Tuning a nanobody against a fungal Bet v I/Major latex protein domain

The target is a Bet v I/Major latex protein domain-containing protein from Sordariomycetes, a class of fungi. The sequence used here may be just one domain of it.

Target sequence: MARTLVHKEVQSLHHQVQKVWSIISKFEAVHTWAPSVSKCIVEGEGVGAVRTVTESGITFQERLQVLEPESHTIGYRILDPTPFPMTGFHGTIHLEQNGVDETIVTWTADAESIDQQGLAIISPVMSEFIKKSISGLEETLSKS

The binder is a nanobody, a single antibody domain with the binding loops CDR1, CDR2 and CDR3. Residues are numbered sequentially along each chain, not by an antibody scheme.

Starting nanobody: EVQLVESGGGLVQAGGSLRLSCVASGITFLSPAMAWYRQPPGNERDWVATIYREDTFYADSVKGRFTVSRDNAKNTLYLQMNSLEPEDTATYYCWDGEFRIWGQGTLVTVSS

Backbone model:
């Protein structure tokens, strides 16, 4: 089945890939760098772990689906129920080193099912969340 | 403790209207995202409508007939259901997206 793209963000961070990875790979610690996340409680470890994340007054349960250090890729699934008319929502963050001190961050959000009206509302929400979170990641990296 | 209590269900003839209420207690303000779901007899729970801040959206099967709204002063979420059809027969549930809780449900039966 074809998945529907909700948002894809590609941004450059002026930090080595290993430094960026050391922050985002800690599934349980998203609230330490994503400024709109106020609470994160995790159960389990590694792939299959579930975090309960409160973001801007909405609480999601997210299962870690992909954790691949060699490709610097972390992927998560938002579990039902959600307040949005969507199913099979996945987020993936992929890092590529670009030169000596630069990392290209690709953050992709897609869904198995979401209609046009849902997409029109949710896509801008995801864009804002992802952009703000990448800015928070940059801020966290600069303070270390 | 946050709790949701639905009311307003009952028996109605096809073509009729009902207004469901969901009163939230244990919070000062309704959560930014609130939703209605329904579970037809012998079936899974299906999404019906969501209110997210000031935006609303609806399942295709209810568009134009159902309206979700809220009264923040009363901590109450509403579902106005018009032009009811027998296929709308279900237990209707209120869902809070911040606390991830359901109400107990209110039964709506639409007779032909």
């Amino acid at each position: 089945m074809a998945r529907t793209l909700v948002h894809k963000e590609v941004q450059s961070l002026h930090h080595q890939v290993q430094k960026v990875w050391s922050i985002i790979s800690k599934f349980e610690a998203v609230h330490t760098w994503a400024p709109s996340v106020s609470k994160c409680i995790v159960e389990g470890e590694g792939v299959g772990a579930v975090r309960t994340v409160t973001e801007s007054g909405i609480t999601f349960q997210e299962r870690l689906q992909v954790l691949e250090p060699e490709s610097h890729t972390i992927g998560y699934r938002i579990l039902d129920p959600t307040p949005f008319p969507m199913t099979g929502f996945h987020g993936t963050i992929h890092l590529e080193q670009n030169g000596v001190d630069e990392t290209i961050v690709t953050w992709t959000a897609d869904a198995e099912s979401i209609d046009q009206q849902g997409l029109a509302i949710i896509s801008p929400v995801m864009s804002e969340f992802i952009k703000k979170s990448i800015s928070g990641l940059e801020e966290t990296l600069s303070k270390s | 403790e946050v709790q949701l209590v639905e009311s307003g269900g009952g028996l109605v003839q096809a073509g009729g209207s009902l207004r469901l209420s969901c009163v939230a207690s244990g919070i000062t303000f309704l959560s930014p995202a609130m939703a209605w779901y329904r579970q037809p007899p012998g079936n899974e729970r299906d999404w019906v409508a969501t209110i997210y801040r000031e935006d609303t959206f609806y399942a295709d099967s209810v568009k134009g007939r159902f309206t979700v709204s809220r009264d923040n002063a009363k901590n109450t979420l509403y579902l106005q259901m018009n032009s009811l059809e027998p296929e709308d027969t279900a237990t209707y549930y209120c869902w809070d997206g911040e606390f991830r809780i359901w109400g107990q449900g209110t039964l709506v039966t639409v007779s032909s």

The site on the target includes a loop at S56 and G57, the strand from I58 to Q61, and a proline-rich loop from D80 to P85. Beside these lie the loop residue D115 and the helical residues Q117, I121 and V125.

All the structures and binding outcomes below come from computation, and none has been measured. Each step makes one mutation in the best design so far, called the reference, and is judged against it. The starting nanobody is the first reference.

1. Does F57→M, in CDR2, damage the interface between the binder and the target? Result: No, it likely benefits binding. The binder's F57 rests against target P85 and I121. Methionine keeps that packing and also reaches target F84 and Q117, while the neighbouring binder residue Y58 gains a backbone hydrogen bond to Q117. A flexible, nonpolar chain probably fits between the target's loop and helix better than a rigid ring does. M57 is carried forward in the new reference.

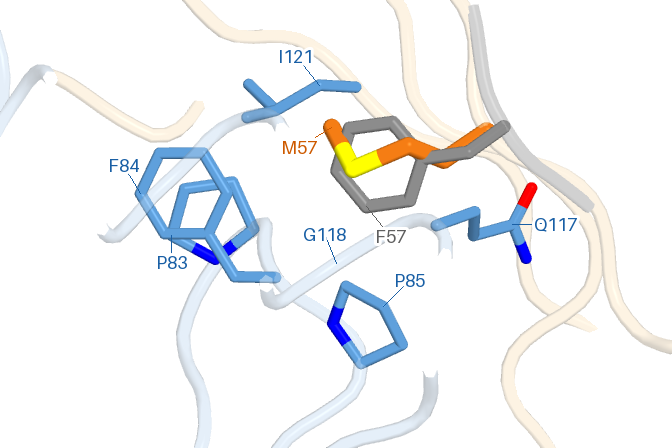
F57→M near target F84, P85, Q117 and I121, with the old side chain in gray, the new one in orange and target residues in blue. The close-ups each come from a single predicted structure, whose polar contacts are dashed; a bond that most other predictions lack is treated as absent in the text.

2. What is the verdict on P32→R, in CDR1? Result: Unfavourable, with much weaker binding predicted. In the reference, the binder's P32 lies against target G57. With arginine, no reliable binding pose emerges, so there are no new contacts to interpret. Proline is compact and restrains the backbone, and a long, charged replacement may disturb both the shape of CDR1 and its close approach to the target. P32 stays.

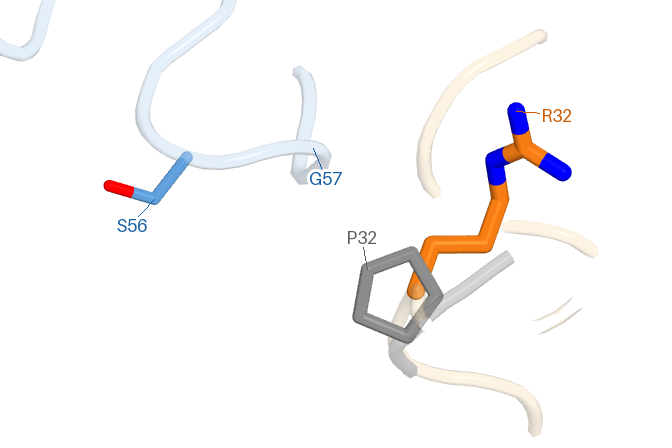
P32→R beside target S56 and G57, with the variant laid onto the reference pose.

3. What does G97→A, in CDR3, do to the interaction with the target? Result: It is predicted to tighten the interaction. The binder's G97 makes a backbone-to-backbone hydrogen bond with target T59. Alanine preserves this bond, and its methyl group adds packing against target P83. The methyl plausibly fills a small nonpolar gap without pushing the backbones apart. The reference now carries both M57 and A97.

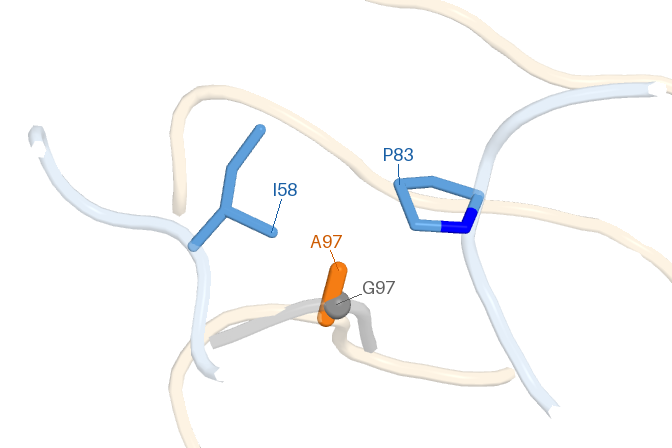
G97→A shown with target I58 and P83.

4. Is the effect of P32→V on affinity enhancing, neutral or detrimental? Result: Strongly detrimental, by prediction. Valine leans on target I58, whereas proline touches G57, and the binder shifts in the site. The hydrogen bond from binder Y58 to target Q117 disappears, as does the one from binder R100 to the backbone of target T59. Valine is nonpolar and close to proline in size, which suggests that the ring's particular shape or backbone restraint matters. The reference keeps its proline.

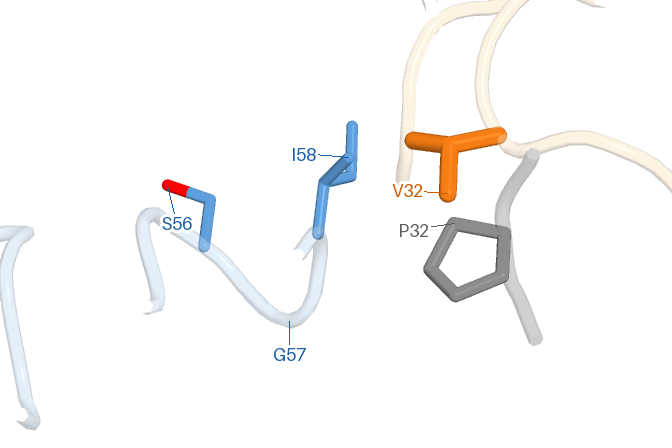
P32→V next to target S56, G57 and I58.

5. Does M57→L strengthen the binding of the nanobody to the target? Result: No, predicted binding stays about the same. Leucine still packs against target Q117 and I121, but lacks methionine's contacts with F84 and P85. Since that loss costs nothing evident, a non-aromatic hydrophobic chain against the helix may be what counts at this position. With no clear gain, M57 remains.

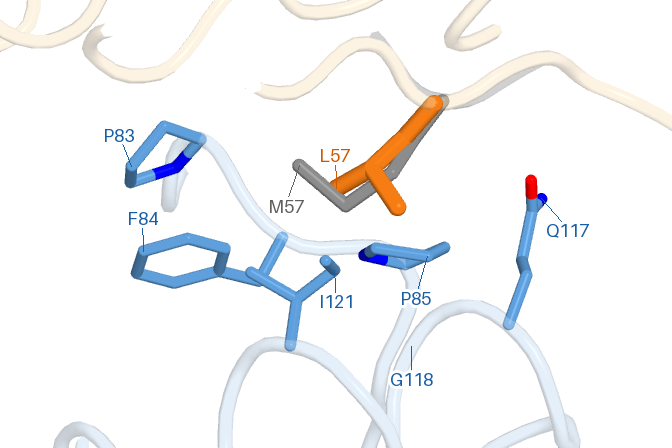
M57→L among target F84, P85, Q117 and I121.

6. Does E98→Q, in CDR3, harm the interface? Result: No, binding likely holds. Glutamate and glutamine at this binder position both sit against target G57 and form a backbone hydrogen bond with T59. The mutation removes a negative charge while keeping nearly the same shape, so the charge seems to contribute little. The reference retains E98.

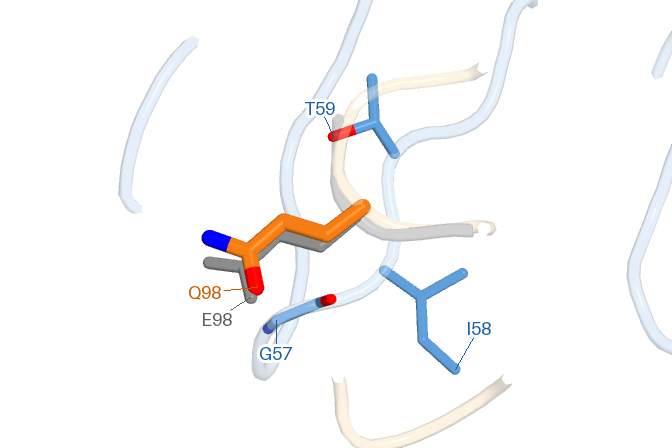
E98→Q alongside target G57, I58 and T59.

7. What is the verdict on A97→V? Result: Unfavourable, as modelled binding is far weaker. The binder's A97 hydrogen-bonds to the backbone of target T59 and fits against P83. With valine, both interactions are gone and the nanobody adopts a different pose, in which residue 97 only grazes target I121 and I122. Read together with step 3, this suggests a space that holds a methyl group but not a branched side chain. A97 is kept.

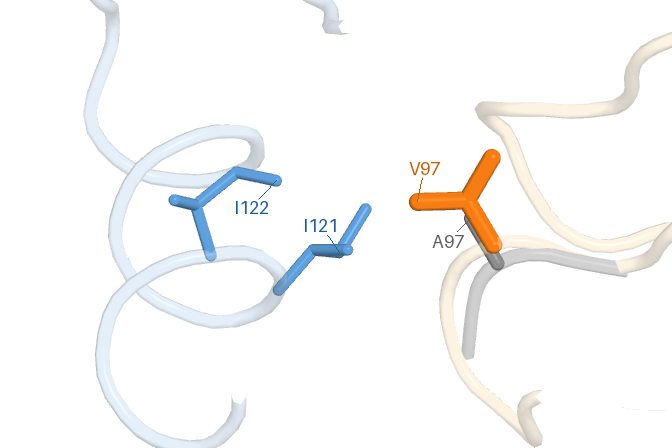
A97→V near target I121 and I122, with the reference binder laid onto the new pose.

8. What does P32→Y do to the interaction with the target? Result: It loosens the predicted interaction greatly. Tyrosine gives up proline's contact with target G57, instead packing against I58 and hydrogen-bonding to the backbone of S56. These contacts look useful and do not explain the decline. Arginine, valine and tyrosine differ widely in chemistry, so their shared feature, the loss of the proline ring, is the likeliest cause. P32 stays in the reference.

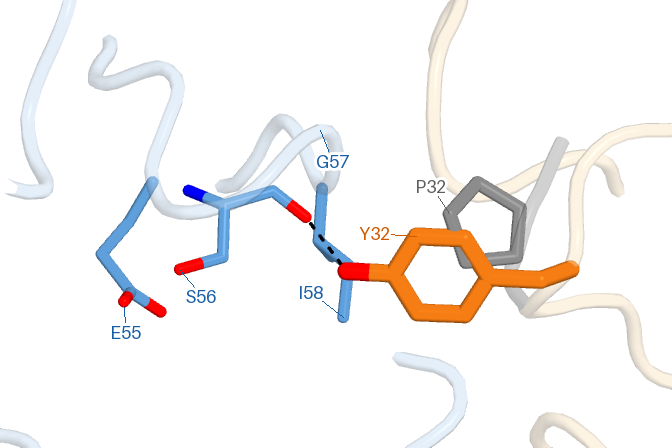
P32→Y with target E55, S56, G57 and I58.

9. How would you classify R53→K, in CDR2: enhancing, neutral or detrimental? Result: Neutral for predicted affinity. The binder's R53 only brushes target S56, and lysine makes no consistent contact with the target. Both side chains are long and positively charged, and the position lies at the rim of the interface, which probably explains why the swap matters so little. R53 is retained.

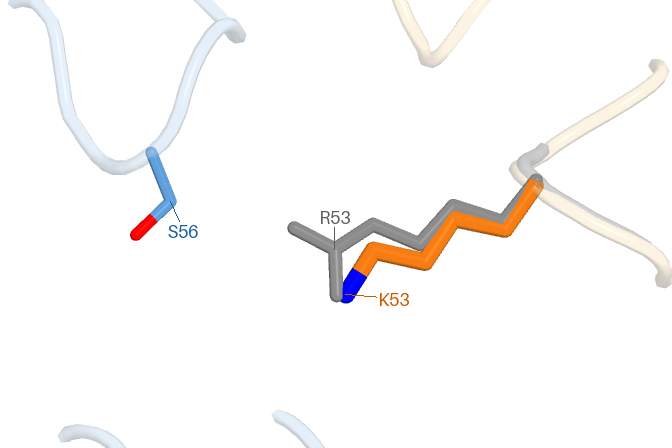
R53→K near target S56.

10. Does Y52→N, in CDR2, strengthen binding? Result: No, binding is predicted to get much weaker. The binder's Y52 packs against target I58, F84 and V125, a hydrophobic cluster where the strand, loop and helix meet. The asparagine variant yields no trustworthy pose. A short, polar amide presumably cannot cover the nonpolar surface that the aromatic ring does. The reference keeps Y52.

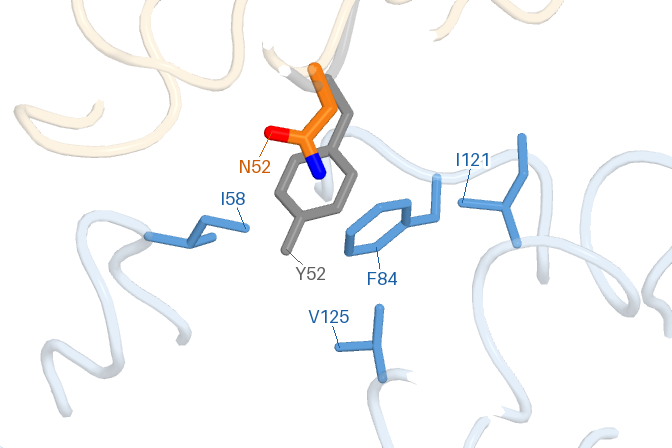
Y52→N facing target I58, F84, I121 and V125, with the variant placed on the reference pose.

11. Does T56→M, in CDR2, damage the interface? Result: No, binding is expected to hold at about the same level. The binder's T56 has only glancing contact with target Q117 and I121, and the same is true of methionine. Unlike its neighbour at binder position 57, this side chain appears poorly placed to reach the helix, so extra nonpolar length adds little. T56 remains.

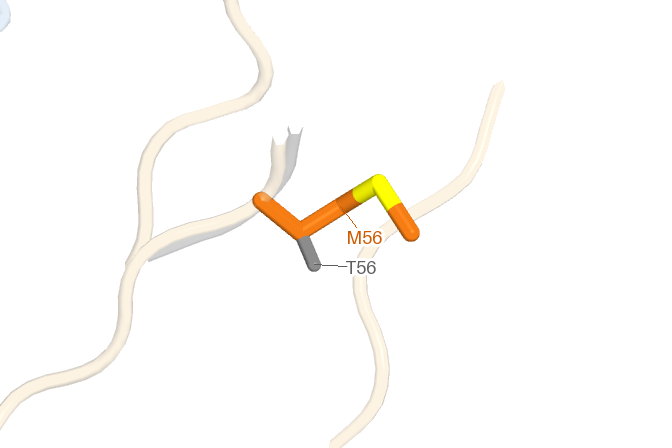
T56→M, with no target residue close enough to be drawn.

12. What is the verdict on Y52→R? Result: Unfavourable, with a large predicted loss of binding. The tyrosine's packing against target I58, F84 and V125 gives way to a complex with no dependable pose. Arginine is long enough to reach this cluster, but it would bring a charge into nonpolar surroundings. Size alone seems unable to replace the ring, and Y52 stays.

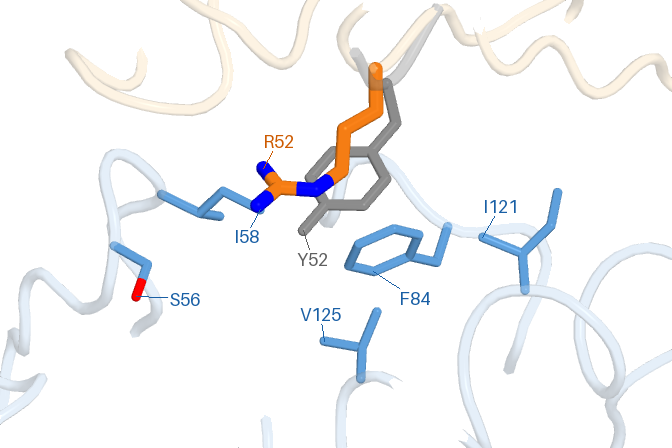
Y52→R with target S56, I58, F84, I121 and V125, the variant being overlaid on the reference pose.

13. What does Y52→H do to the interaction? Result: In the prediction, it loosens the interaction severely. Histidine offers an aromatic ring in place of the one lying against target I58, F84 and V125, yet the variant finds no convincing pose. Its ring is smaller and more polar than tyrosine's, so the cluster probably needs hydrophobic bulk as well as a flat shape. The reference is unchanged.

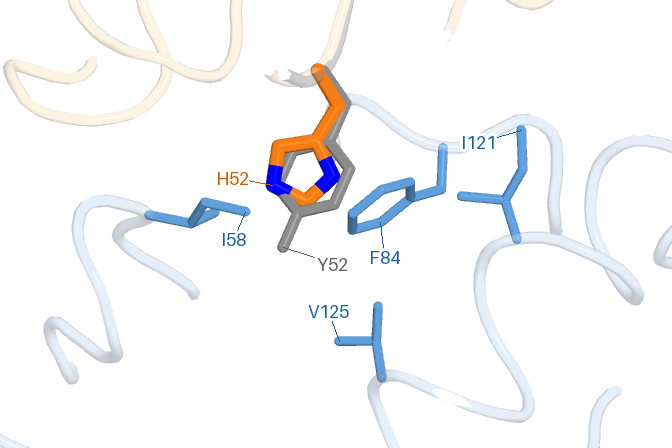
Y52→H beside target I58, F84, I121 and V125, with the variant set onto the reference pose.

14. Is T56→Q enhancing, neutral or detrimental? Result: Neutral, with computed affinity about the same. The binder's threonine skims target Q117 and I121, while glutamine skims only I121 and gains no hydrogen bond to the target. A polar and a nonpolar replacement now give the same outcome, as one would expect of a largely exposed position. T56 is kept.

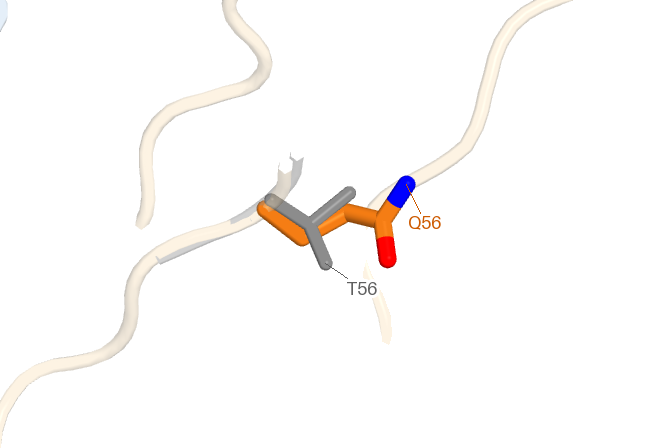
T56→Q, shown without target residues because none lies near enough.

15. Does T50→I, in CDR2, make the nanobody bind more strongly? Result: No, modelled binding gets far weaker. The binder's T50 both packs against target P83 and hydrogen-bonds to its backbone. With isoleucine, no pose can be assigned with confidence. Isoleucine keeps threonine's branching but lacks its hydroxyl and is larger, so the lost hydrogen bond, crowding or both could be responsible. T50 stays.

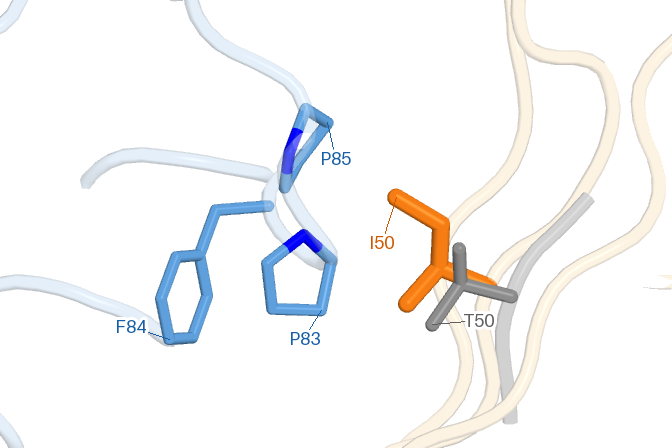
T50→I against target P83, F84 and P85.

16. Does Y52→S hurt the interface? Result: Yes, binding likely suffers badly. Serine keeps a hydroxyl but removes the ring that meets target I58, F84 and V125, and the predicted pose is again unreliable. Such a small side chain would probably leave the cluster uncovered. Like the other replacements at this position, it points to a need for a large, mostly nonpolar ring. Y52 is retained.

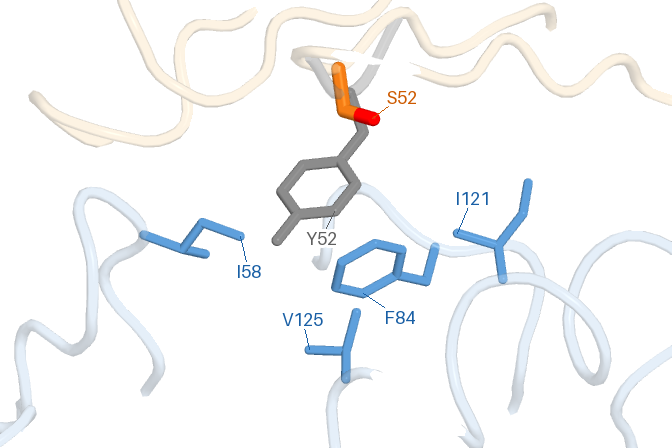
Y52→S opposite target I58, F84, I121 and V125, with the variant superimposed on the reference pose.

The best design overall is the reference reached in step 3, carrying F57→M/G97→A. It is predicted to bind far better than the starting nanobody, and its interface is modelled with confidence.

Final nanobody: EVQLVESGGGLVQAGGSLRLSCVASGITFLSPAMAWYRQPPGNERDWVATIYREDTMYADSVKGRFTVSRDNAKNTLYLQMNSLEPEDTATYYCWDAEFRIWGQGTLVTVSS

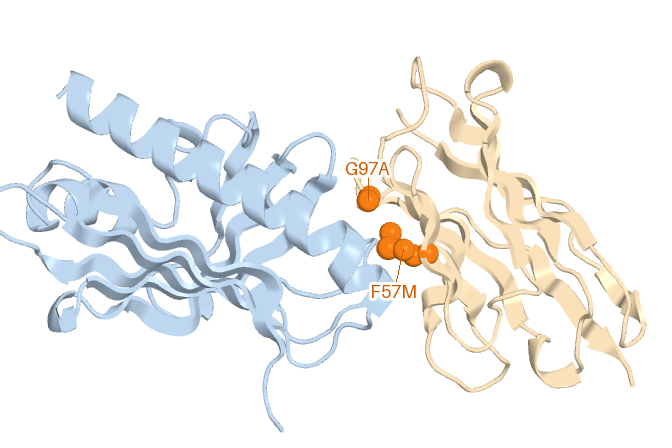
The whole final complex, with the target in pale blue, the binder in pale orange and the side chains changed by F57→M/G97→A as orange spheres.

For this target, the predictions favour a close nonpolar fit supported by hydrogen bonds to its backbone. On the binder, they favour tyrosine at 52 to cover target I58, F84 and V125, threonine at 50 to engage target P83, and proline at 32 against target G57. Binder position 97 does best with alanine, which reaches target P83 while keeping the backbone bond to T59. Binder position 57 suits methionine or leucine, lying against target Q117 and I121.

Other binder residues contribute to the modelled interface but are not varied here. A33, W47 and W95 pack against the target's proline-rich loop, and Y37 and R100 hydrogen-bond to its backbone, with R100 also holding target T59. Binder D60 sits near the like-charged target D115, a possible repulsion that remains untested.

Binder positions 53, 56 and 98 accept the mutations tried, with no predicted gain. What the predictions advise against is smaller polar or charged residues at 52, replacing the proline at 32, trading the hydroxyl at 50 for nonpolar bulk, and branching at 97.